An exposed β-strand edge poses a double problem for a binder. Its backbone amides and carbonyls need hydrogen-bond partners in the proper register, while the side chains and loops around it, some greasy and some polar, each need a surface that compensates for the water they give up. The target here, a DUF3558 domain-containing protein from Streptomyces marincola, presents such an edge to a 64-residue minibinder. Every structure and every change in binding described below is a prediction, and none has been measured.

Target sequence: MTAYRSFSRSGAPILLGLAVLLTACSGDDTNYAIPAEICETAIAPETLQVLLPPGDEFEAASAPVSTTVTCEVSIDSRLYIDITGYAVVGALDPSEHARALQLENSVEENWGVGMPAVLADKGALVSLPCGAGDGTDAMLVQILVIGDHVPENERRQRVTDFTRSYVTGLAEQLDCDARPASAGPT

Starting binder: MKKKIFSQVYKPIKGKNRQPPIYFYLDLNEMSPEEIIEKVADVADISYEEAAELFYEAYEELNQ

A model of the two together, with the target as the first chain:
Amino acid sequence: MTAYRSFSRSGAPILLGLAVLLTACSGDDTNYAIPAEICETAIAPETLQVLLPPGDEFEAASAPVSTTVTCEVSIDSRLYIDITGYAVVGALDPSEHARALQLENSVEENWGVGMPAVLADKGALVSLPCGAGDGTDAMLVQILVIGDHVPENERRQRVTDFTRSYVTGLAEQLDCDARPASAGPT
Amino acid sequence: MKKKIFSQVYKPIKGKNRQPPIYFYLDLNEMSPEEIIEKVADVADISYEEAAELFYEAYEELNQ
């Protein structure tokens, strides 16, 4: 009976996870797990993990009561990912917002019909053609990645991979047919 | 020579003191000013007069 219930049954063997939470208090270690969803949006955990620093406590929280989507990801009470979805009426070119944010090392991509994206080292902007209700047509998804812990030569690609994962999950959550096209440029 | 109108309008949330933003990116090549004002008023749940003020403020900025 060597089955490690700490795998897919992480709930049950992780009743013993007290040691993981308490004894792994090293500042250079990652002592948190990334959930398969953040703020009710499904994600690929590996795409989020590579944007976050080592630490002990993972938290993902939404702002209370909003017609917009929000998700703030913190490690040890420090913000590293800030996601906001703004309701939009009409047609949006996210490059206009990207210039206002002064996103460095940015590229423009077309993720399918009505889904232009700006992808950069410190964040992304995607126009997701999914209305939030109330006569809106799209959502401007803004993802900000905070901090200097990600290697600079990998940063935009990691932001891109996470953004694609999050937008896919968000579209599903909104019961919307839009999905990022498989272009995958780097 | 027509130009798009860009506007931010805060929609009141009944029973809350926070007002989330709604972005309006509407094209004067596709909609008349009155159609834009009516759309803004309807979606943002504000009066026609308030929407008109926002529209013409944005329109003046566009023409400067």

In the starting model, the binder's second strand runs along the target's edge. Binder Tyr23 pairs its backbone with target Ala87 and Val89, and binder Tyr25 does the same with target Val89 and Ala91. Target Val89 is also surrounded by the binder's Phe24 and Leu26, from that strand, and Lys39 and Val43, from the first helix. Each round is compared with the reference, the best design up to that point, beginning with this one.

Round 1 introduces P20E at the start of the binder's second strand, and predicted binding is stronger. Proline simply rests against target Thr68. Glutamate lies along target Ser66 and Thr67 and hydrogen-bonds with both of them and with Thr68, engaging the backbone of the threonines as well. This stretch is rich in hydroxyl and amide donors, which a carboxylate can probably use in a way that a proline ring cannot. The P20E design becomes the reference.

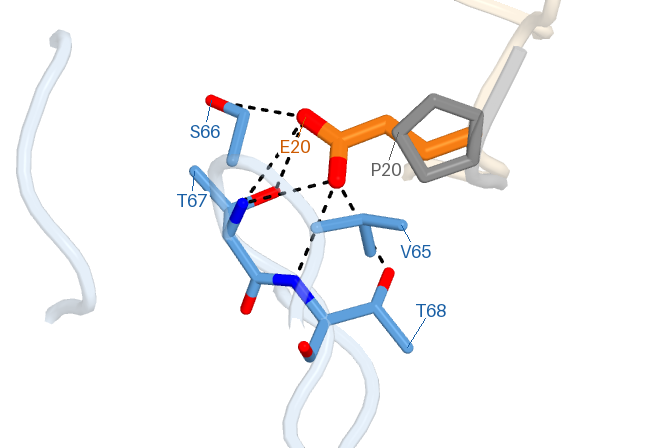
P20E beside target Val65, Ser66, Thr67 and Thr68, with the old side chain in gray, the new one in orange and the target's residues in blue. In every panel, a dashed line is a polar contact in that particular model; some don't hold up in repeat predictions, and the text doesn't count them.

Round 2 combines I13G and Y23E, and the pair is predicted to be strongly deleterious. In the reference, Ile13 reaches from a binder loop to target Val65, and the ring of binder Tyr23 lies against target Tyr86 and His97. The variant cannot be placed reliably on the target, so its contacts are unknown. Removing a hydrophobic loop side chain and putting a charge among aromatic rings could each be costly, but their effects cannot be separated here.

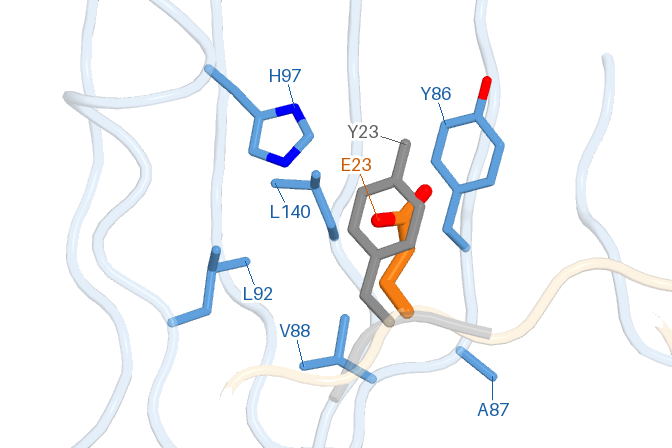
Y23E with target Tyr86, Ala87, Val88, Leu92, His97 and Leu140.

With L26V and K39G in round 3, predicted binding is much weaker. Both original side chains touch target Val89, one from the binder's strand and one from its helix, and no dependable complex emerges once they are cut back. The mutations plausibly open the enclosure around that valine, and glycine may also loosen the helix. Neither is kept.

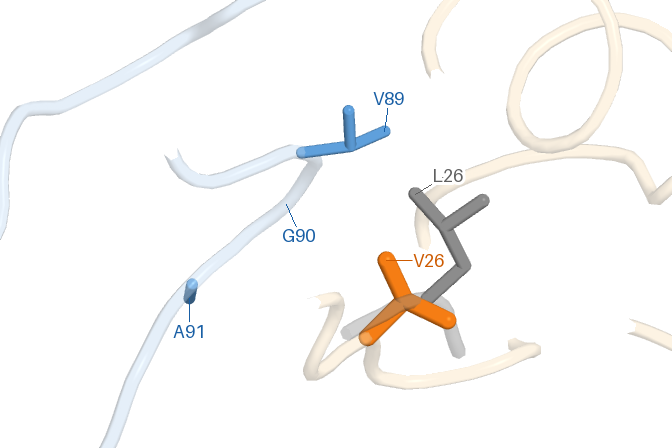
L26V near target Val89, Gly90 and Ala91.

Round 4 pairs E20D with V43K, and predicted binding weakens sharply. The model offers no trustworthy binding mode to inspect. Aspartate keeps the charge of binder Glu20 but may fall short of the donors on target Ser66, Thr67 and Thr68. Lysine brings a long, charged chain to the spot where binder Val43 meets target Val89 and Gly135. Either mutation could account for the loss.

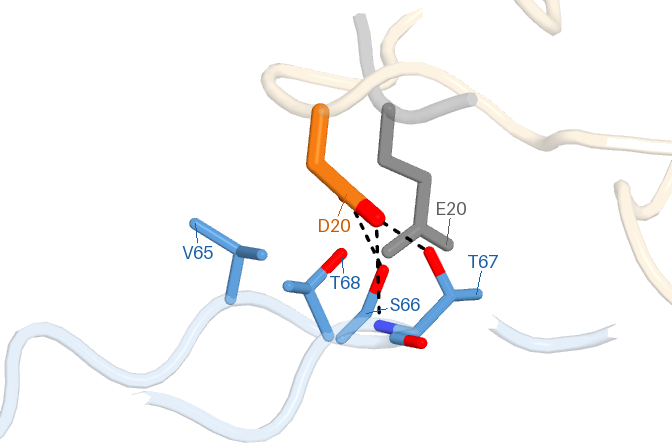
E20D alongside target Val65, Ser66, Thr67 and Thr68.

I13T, alone in round 5, is predicted to be deleterious. The binder's isoleucine leans on target Val65, whereas threonine only grazes target Thr67. Binder Glu20 also loses its hydrogen bonds to Thr67, although it gains contact with target Thr68. A hydrophobic side chain at position 13 may therefore help hold the target loop where the glutamate can use it. The reference keeps isoleucine.

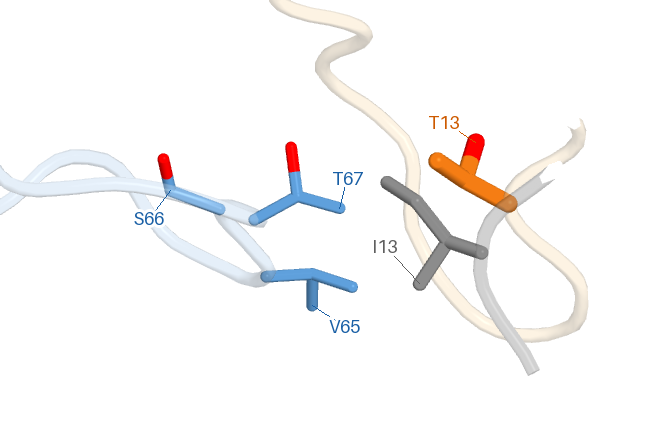
I13T next to target Val65, Ser66 and Thr67.

Round 6 tests V43H in the binder's first helix, and predicted binding is far weaker. Valine fits against target Val89 and Gly135, while the histidine variant finds no convincing position on the target. Because this mutation comes alone, it shows that position 43 is sensitive in its own right. The likely reason is that a larger, more polar side chain suits this close, nonpolar contact poorly, which would also fit the lysine in round 4.

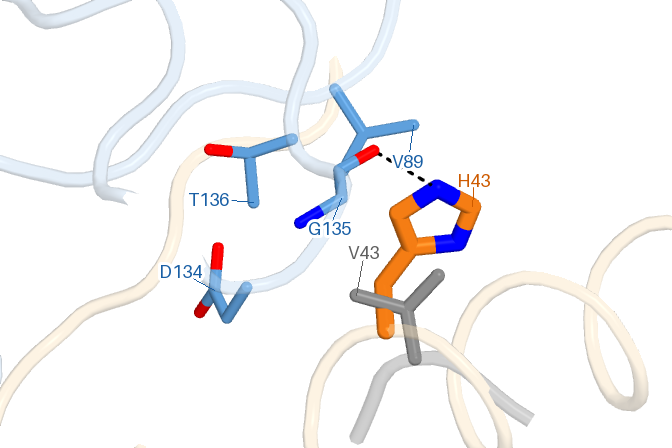
V43H with target Val89, Asp134, Gly135 and Thr136.

In round 7 the mutation is I22V, in the pairing strand, and it is predicted to be deleterious. Valine touches target Ala87 just as isoleucine does, and binder Tyr25 even gains a hydrogen bond to target His97. The contacts do not explain the loss. Ile22 stays in the binder.

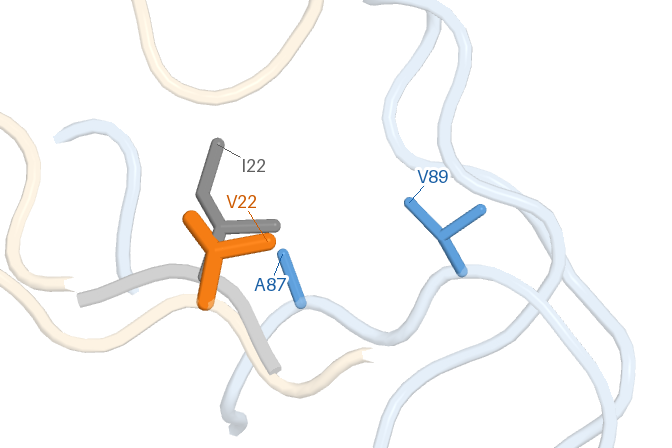
I22V beside target Ala87 and Val89.

Round 8 places K11L in the binder's first strand and gives weaker predicted binding. Lysine forms a salt bridge with target Asp134, and leucine finds no lasting partner. Binder Arg18 takes over the bridge and binder Gln19 gains a backbone hydrogen bond to target Thr67, but binder Glu20 gives up its hydrogen bonds to target Thr68. The rearranged interface apparently does not repay what is lost, and the lysine is retained.

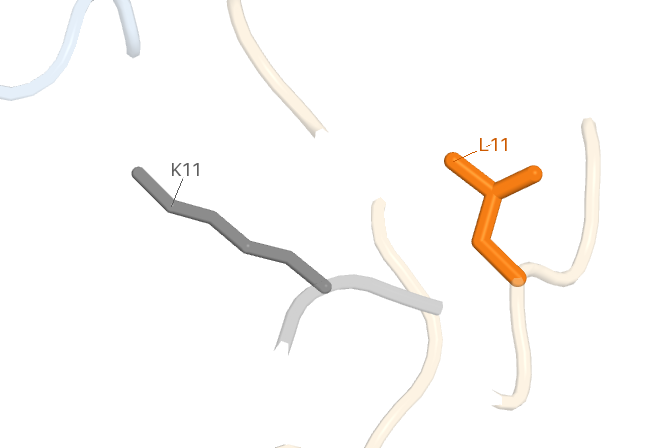
K11L, with the old binder laid onto the new pose and no target residue close enough to be drawn.

Round 9 tries E20Q, and predicted binding is weaker. The glutamate's hydrogen bonds with target Ser66, Thr67 and Thr68 disappear, and glutamine makes only glancing contact with target Ala87. Since the two side chains are nearly the same size, the result suggests that reach alone is insufficient and that the charged carboxylate is what holds this group of donors.

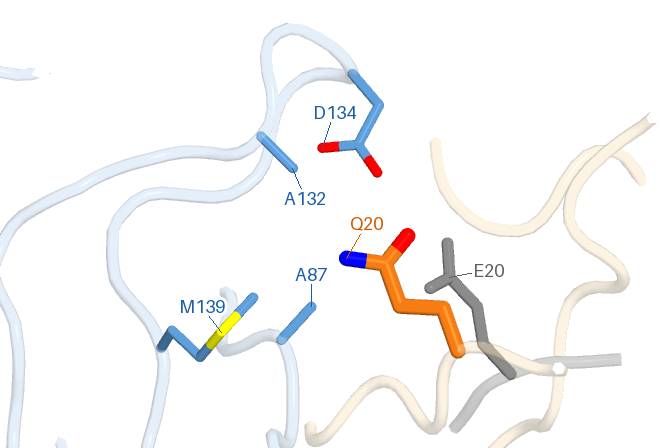
E20Q with target Ala87, Ala132, Asp134 and Met139, the old binder laid onto the new pose.

Round 10 brings S7M and Y23L together, and the combination is predicted to be beneficial. Position 7, in the binder's first strand, has no persistent contact with the target as either serine or methionine. Binder Leu23 preserves the backbone pairing with target Ala87 and Val89 and the contact with Tyr86, but trades the target's His97 for its Val88 and Leu140. Elsewhere, binder Arg18 and Glu20 gain hydrogen bonds to the backbone of target Pro64 and Ser66, respectively, and Glu20 loses a bond to target Thr68 while still holding its backbone.

A branched aliphatic side chain settling onto an aliphatic patch is a reasonable explanation. Neither mutation is tested alone, however, and methionine could contribute through the binder's own fold. Both join P20E in the new reference.

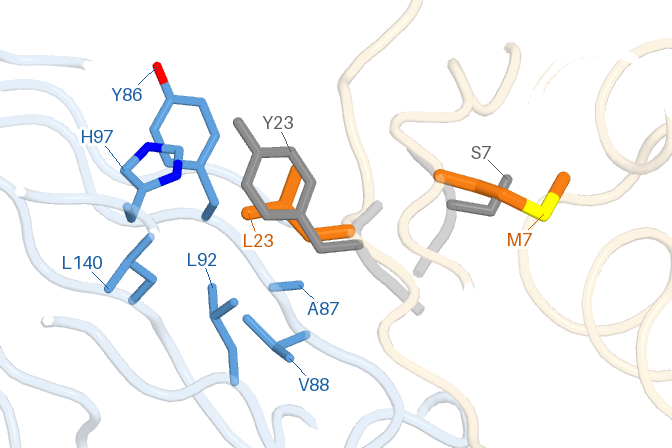
Y23L and S7M, shown with target Tyr86, Ala87, Val88, Leu92, His97 and Leu140.

K16T and N17G, in round 11, are together predicted to be neutral. These binder loop positions make no sustained contact with the target before or after. Binder Glu20 regains its bond to target Thr68, while the bonds to the backbone of target Pro64 and Ser66 lapse, which suggests that these particular interactions can be exchanged at little cost. The reference is unchanged.

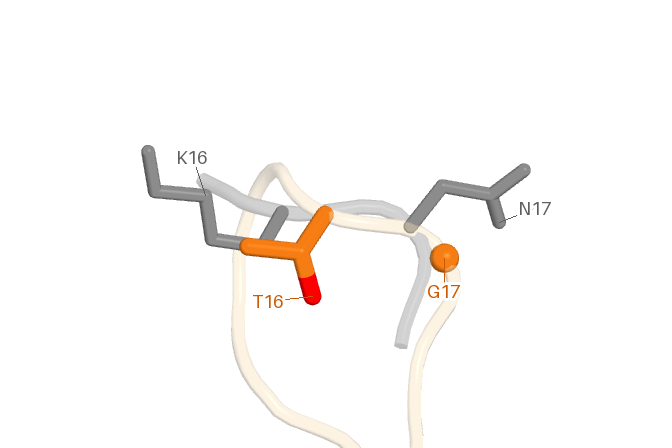
K16T and N17G, with no target residue near enough to be drawn.

Round 12 makes the mutation P21Y, and predicted binding is much weaker. Proline, in the binder's second strand, sits against target Tyr86, whereas tyrosine merely brushes that residue and Ala87. Next door, binder Glu20 loses its contact with target Val65 and its hydrogen bonds to Ser66. The compact, rigid proline probably both fits the target's ring and sets the backbone that aims the glutamate.

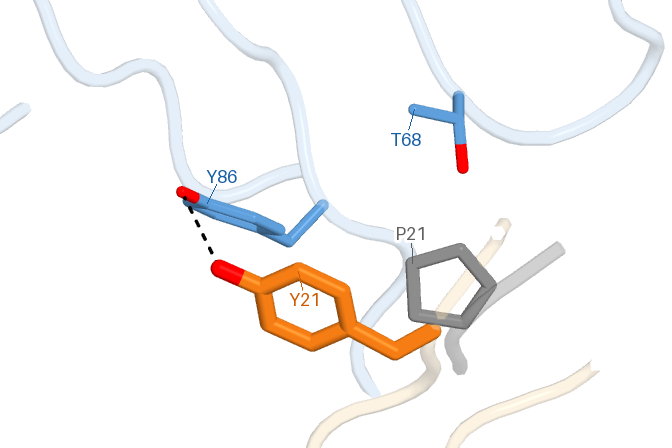
P21Y near target Thr68 and Tyr86.

E20S follows in round 13 and is predicted to be deleterious. Serine still hydrogen-bonds to target Thr67 and Thr68, but it lacks the glutamate's contacts with target Val65 and Ser66 and its bonds to the backbone of this stretch. A short, neutral hydroxyl seems able to do only part of the carboxylate's work, and the reference keeps Glu20.

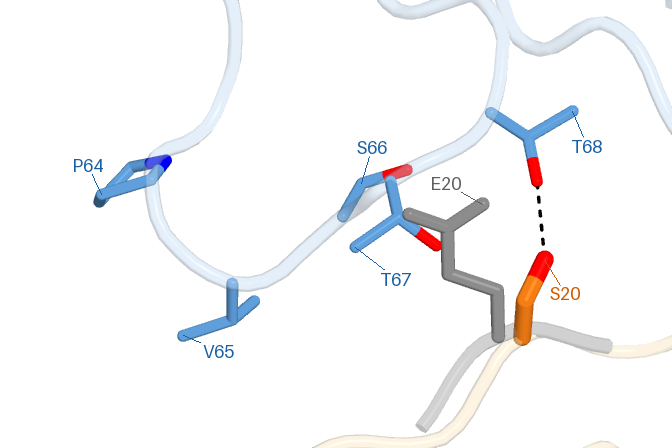
E20S with target Pro64, Val65, Ser66, Thr67 and Thr68.

Round 14 joins F24Y to V43R, with far weaker predicted binding. Binder Tyr24 still meets target Val89, as phenylalanine does, but Arg43 leaves that valine and touches only target Gly135. Binder Arg18 and Glu20 also let go of target Pro64 and Val65, respectively. A poor fit for arginine would agree with the other large, polar replacements at position 43, although the added hydroxyl at position 24 may share the blame.

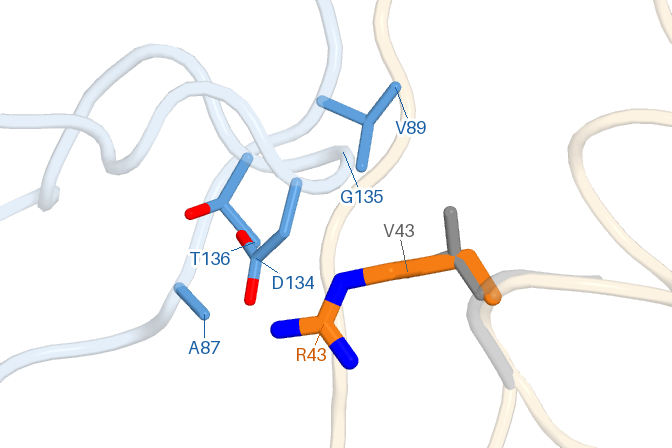
V43R with target Ala87, Val89, Asp134, Gly135 and Thr136, the old binder laid onto the new pose.

In round 15, L23Y and F24L are predicted to be strongly deleterious as a pair. The restored tyrosine keeps the backbone pairing and touches target Tyr86, His97 and Leu140, but misses Val88. Binder Leu24 remains against target Val89. Binder Glu20 loses target Val65, while binder Ile22 gains contact with target Ala87 and binder Lys39 bonds to the backbone of target Gly135. These mixed changes do not readily explain so large a loss. Undoing the leucine's fit at position 23 may contribute, as may removing the broad ring at position 24.

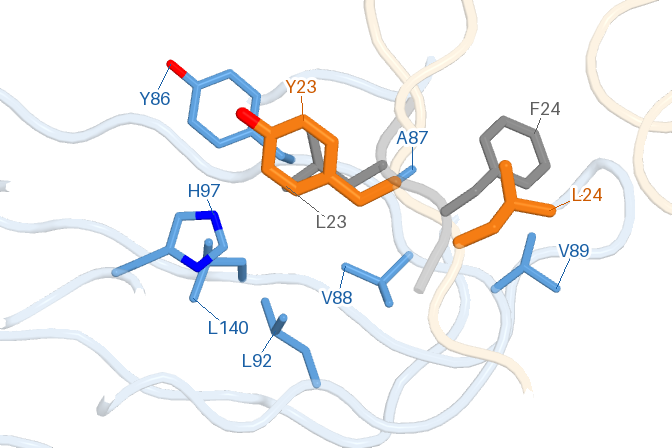
L23Y and F24L among target Tyr86, Ala87, Val88, Val89, Leu92, His97 and Leu140.

Round 16 couples E20N with L26Q, and predicted binding is much weaker. No reliable arrangement of the two proteins results. Asparagine lacks both the charge and the length that glutamate brings to target Ser66 through Thr68, and glutamine puts a polar amide where binder Leu26 covers target Val89. Both are plausible liabilities, and neither is carried forward.

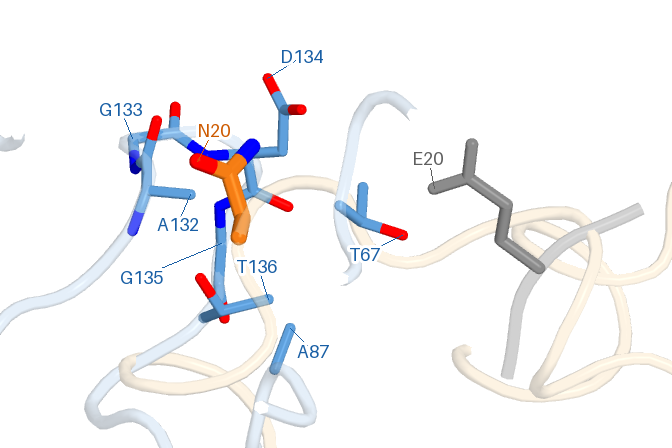
E20N with target Thr67, Ala87 and Ala132 through Thr136, the variant laid onto the earlier design's pose.

The best design overall is the reference from round 10, carrying S7M, P20E and Y23L. Its predicted binding is much stronger than that of the starting binder, and its interface is modelled with confidence.

Final binder: MKKKIFMQVYKPIKGKNRQEPILFYLDLNEMSPEEIIEKVADVADISYEEAAELFYEAYEELNQ

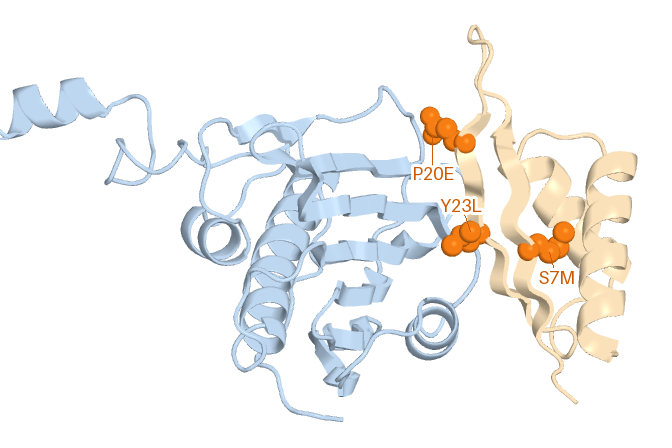
The whole final complex, with the target in pale blue, the binder in pale orange and the side chains that differ from the start as orange spheres.

For this target, the predictions favor a binder strand that pairs through the backbone of positions 23 and 25 with target Ala87 and Val89, supported by nonpolar packing on both faces. On one face, binder Pro21 meets target Tyr86, binder Leu23 reaches target Tyr86, Val88 and Leu140, and binder Tyr25 covers target Ala91 and Leu92. The advantage of that leucine is seen only alongside Met7. On the other face, binder Phe24, Leu26, Lys39 and Val43 enclose target Val89. The clearest preference there is for a compact hydrophobic residue at position 43, since the others are changed only in pairs. Isoleucine is also preferred to valine at binder position 22.

Around this core, the predictions favor glutamate at binder position 20, with both the reach and the charge for the donors of target Ser66 through Thr68. They also favor a hydrophobic residue at binder position 13 and a lysine at position 11 opposite target Asp134. The changes to avoid are a shorter or neutral residue at binder position 20, a bulky ring in place of Pro21, and large polar side chains at position 43. On the less direct evidence of paired mutations, it is also best to keep charge away from position 23 and to leave the nonpolar cover over target Val89 intact.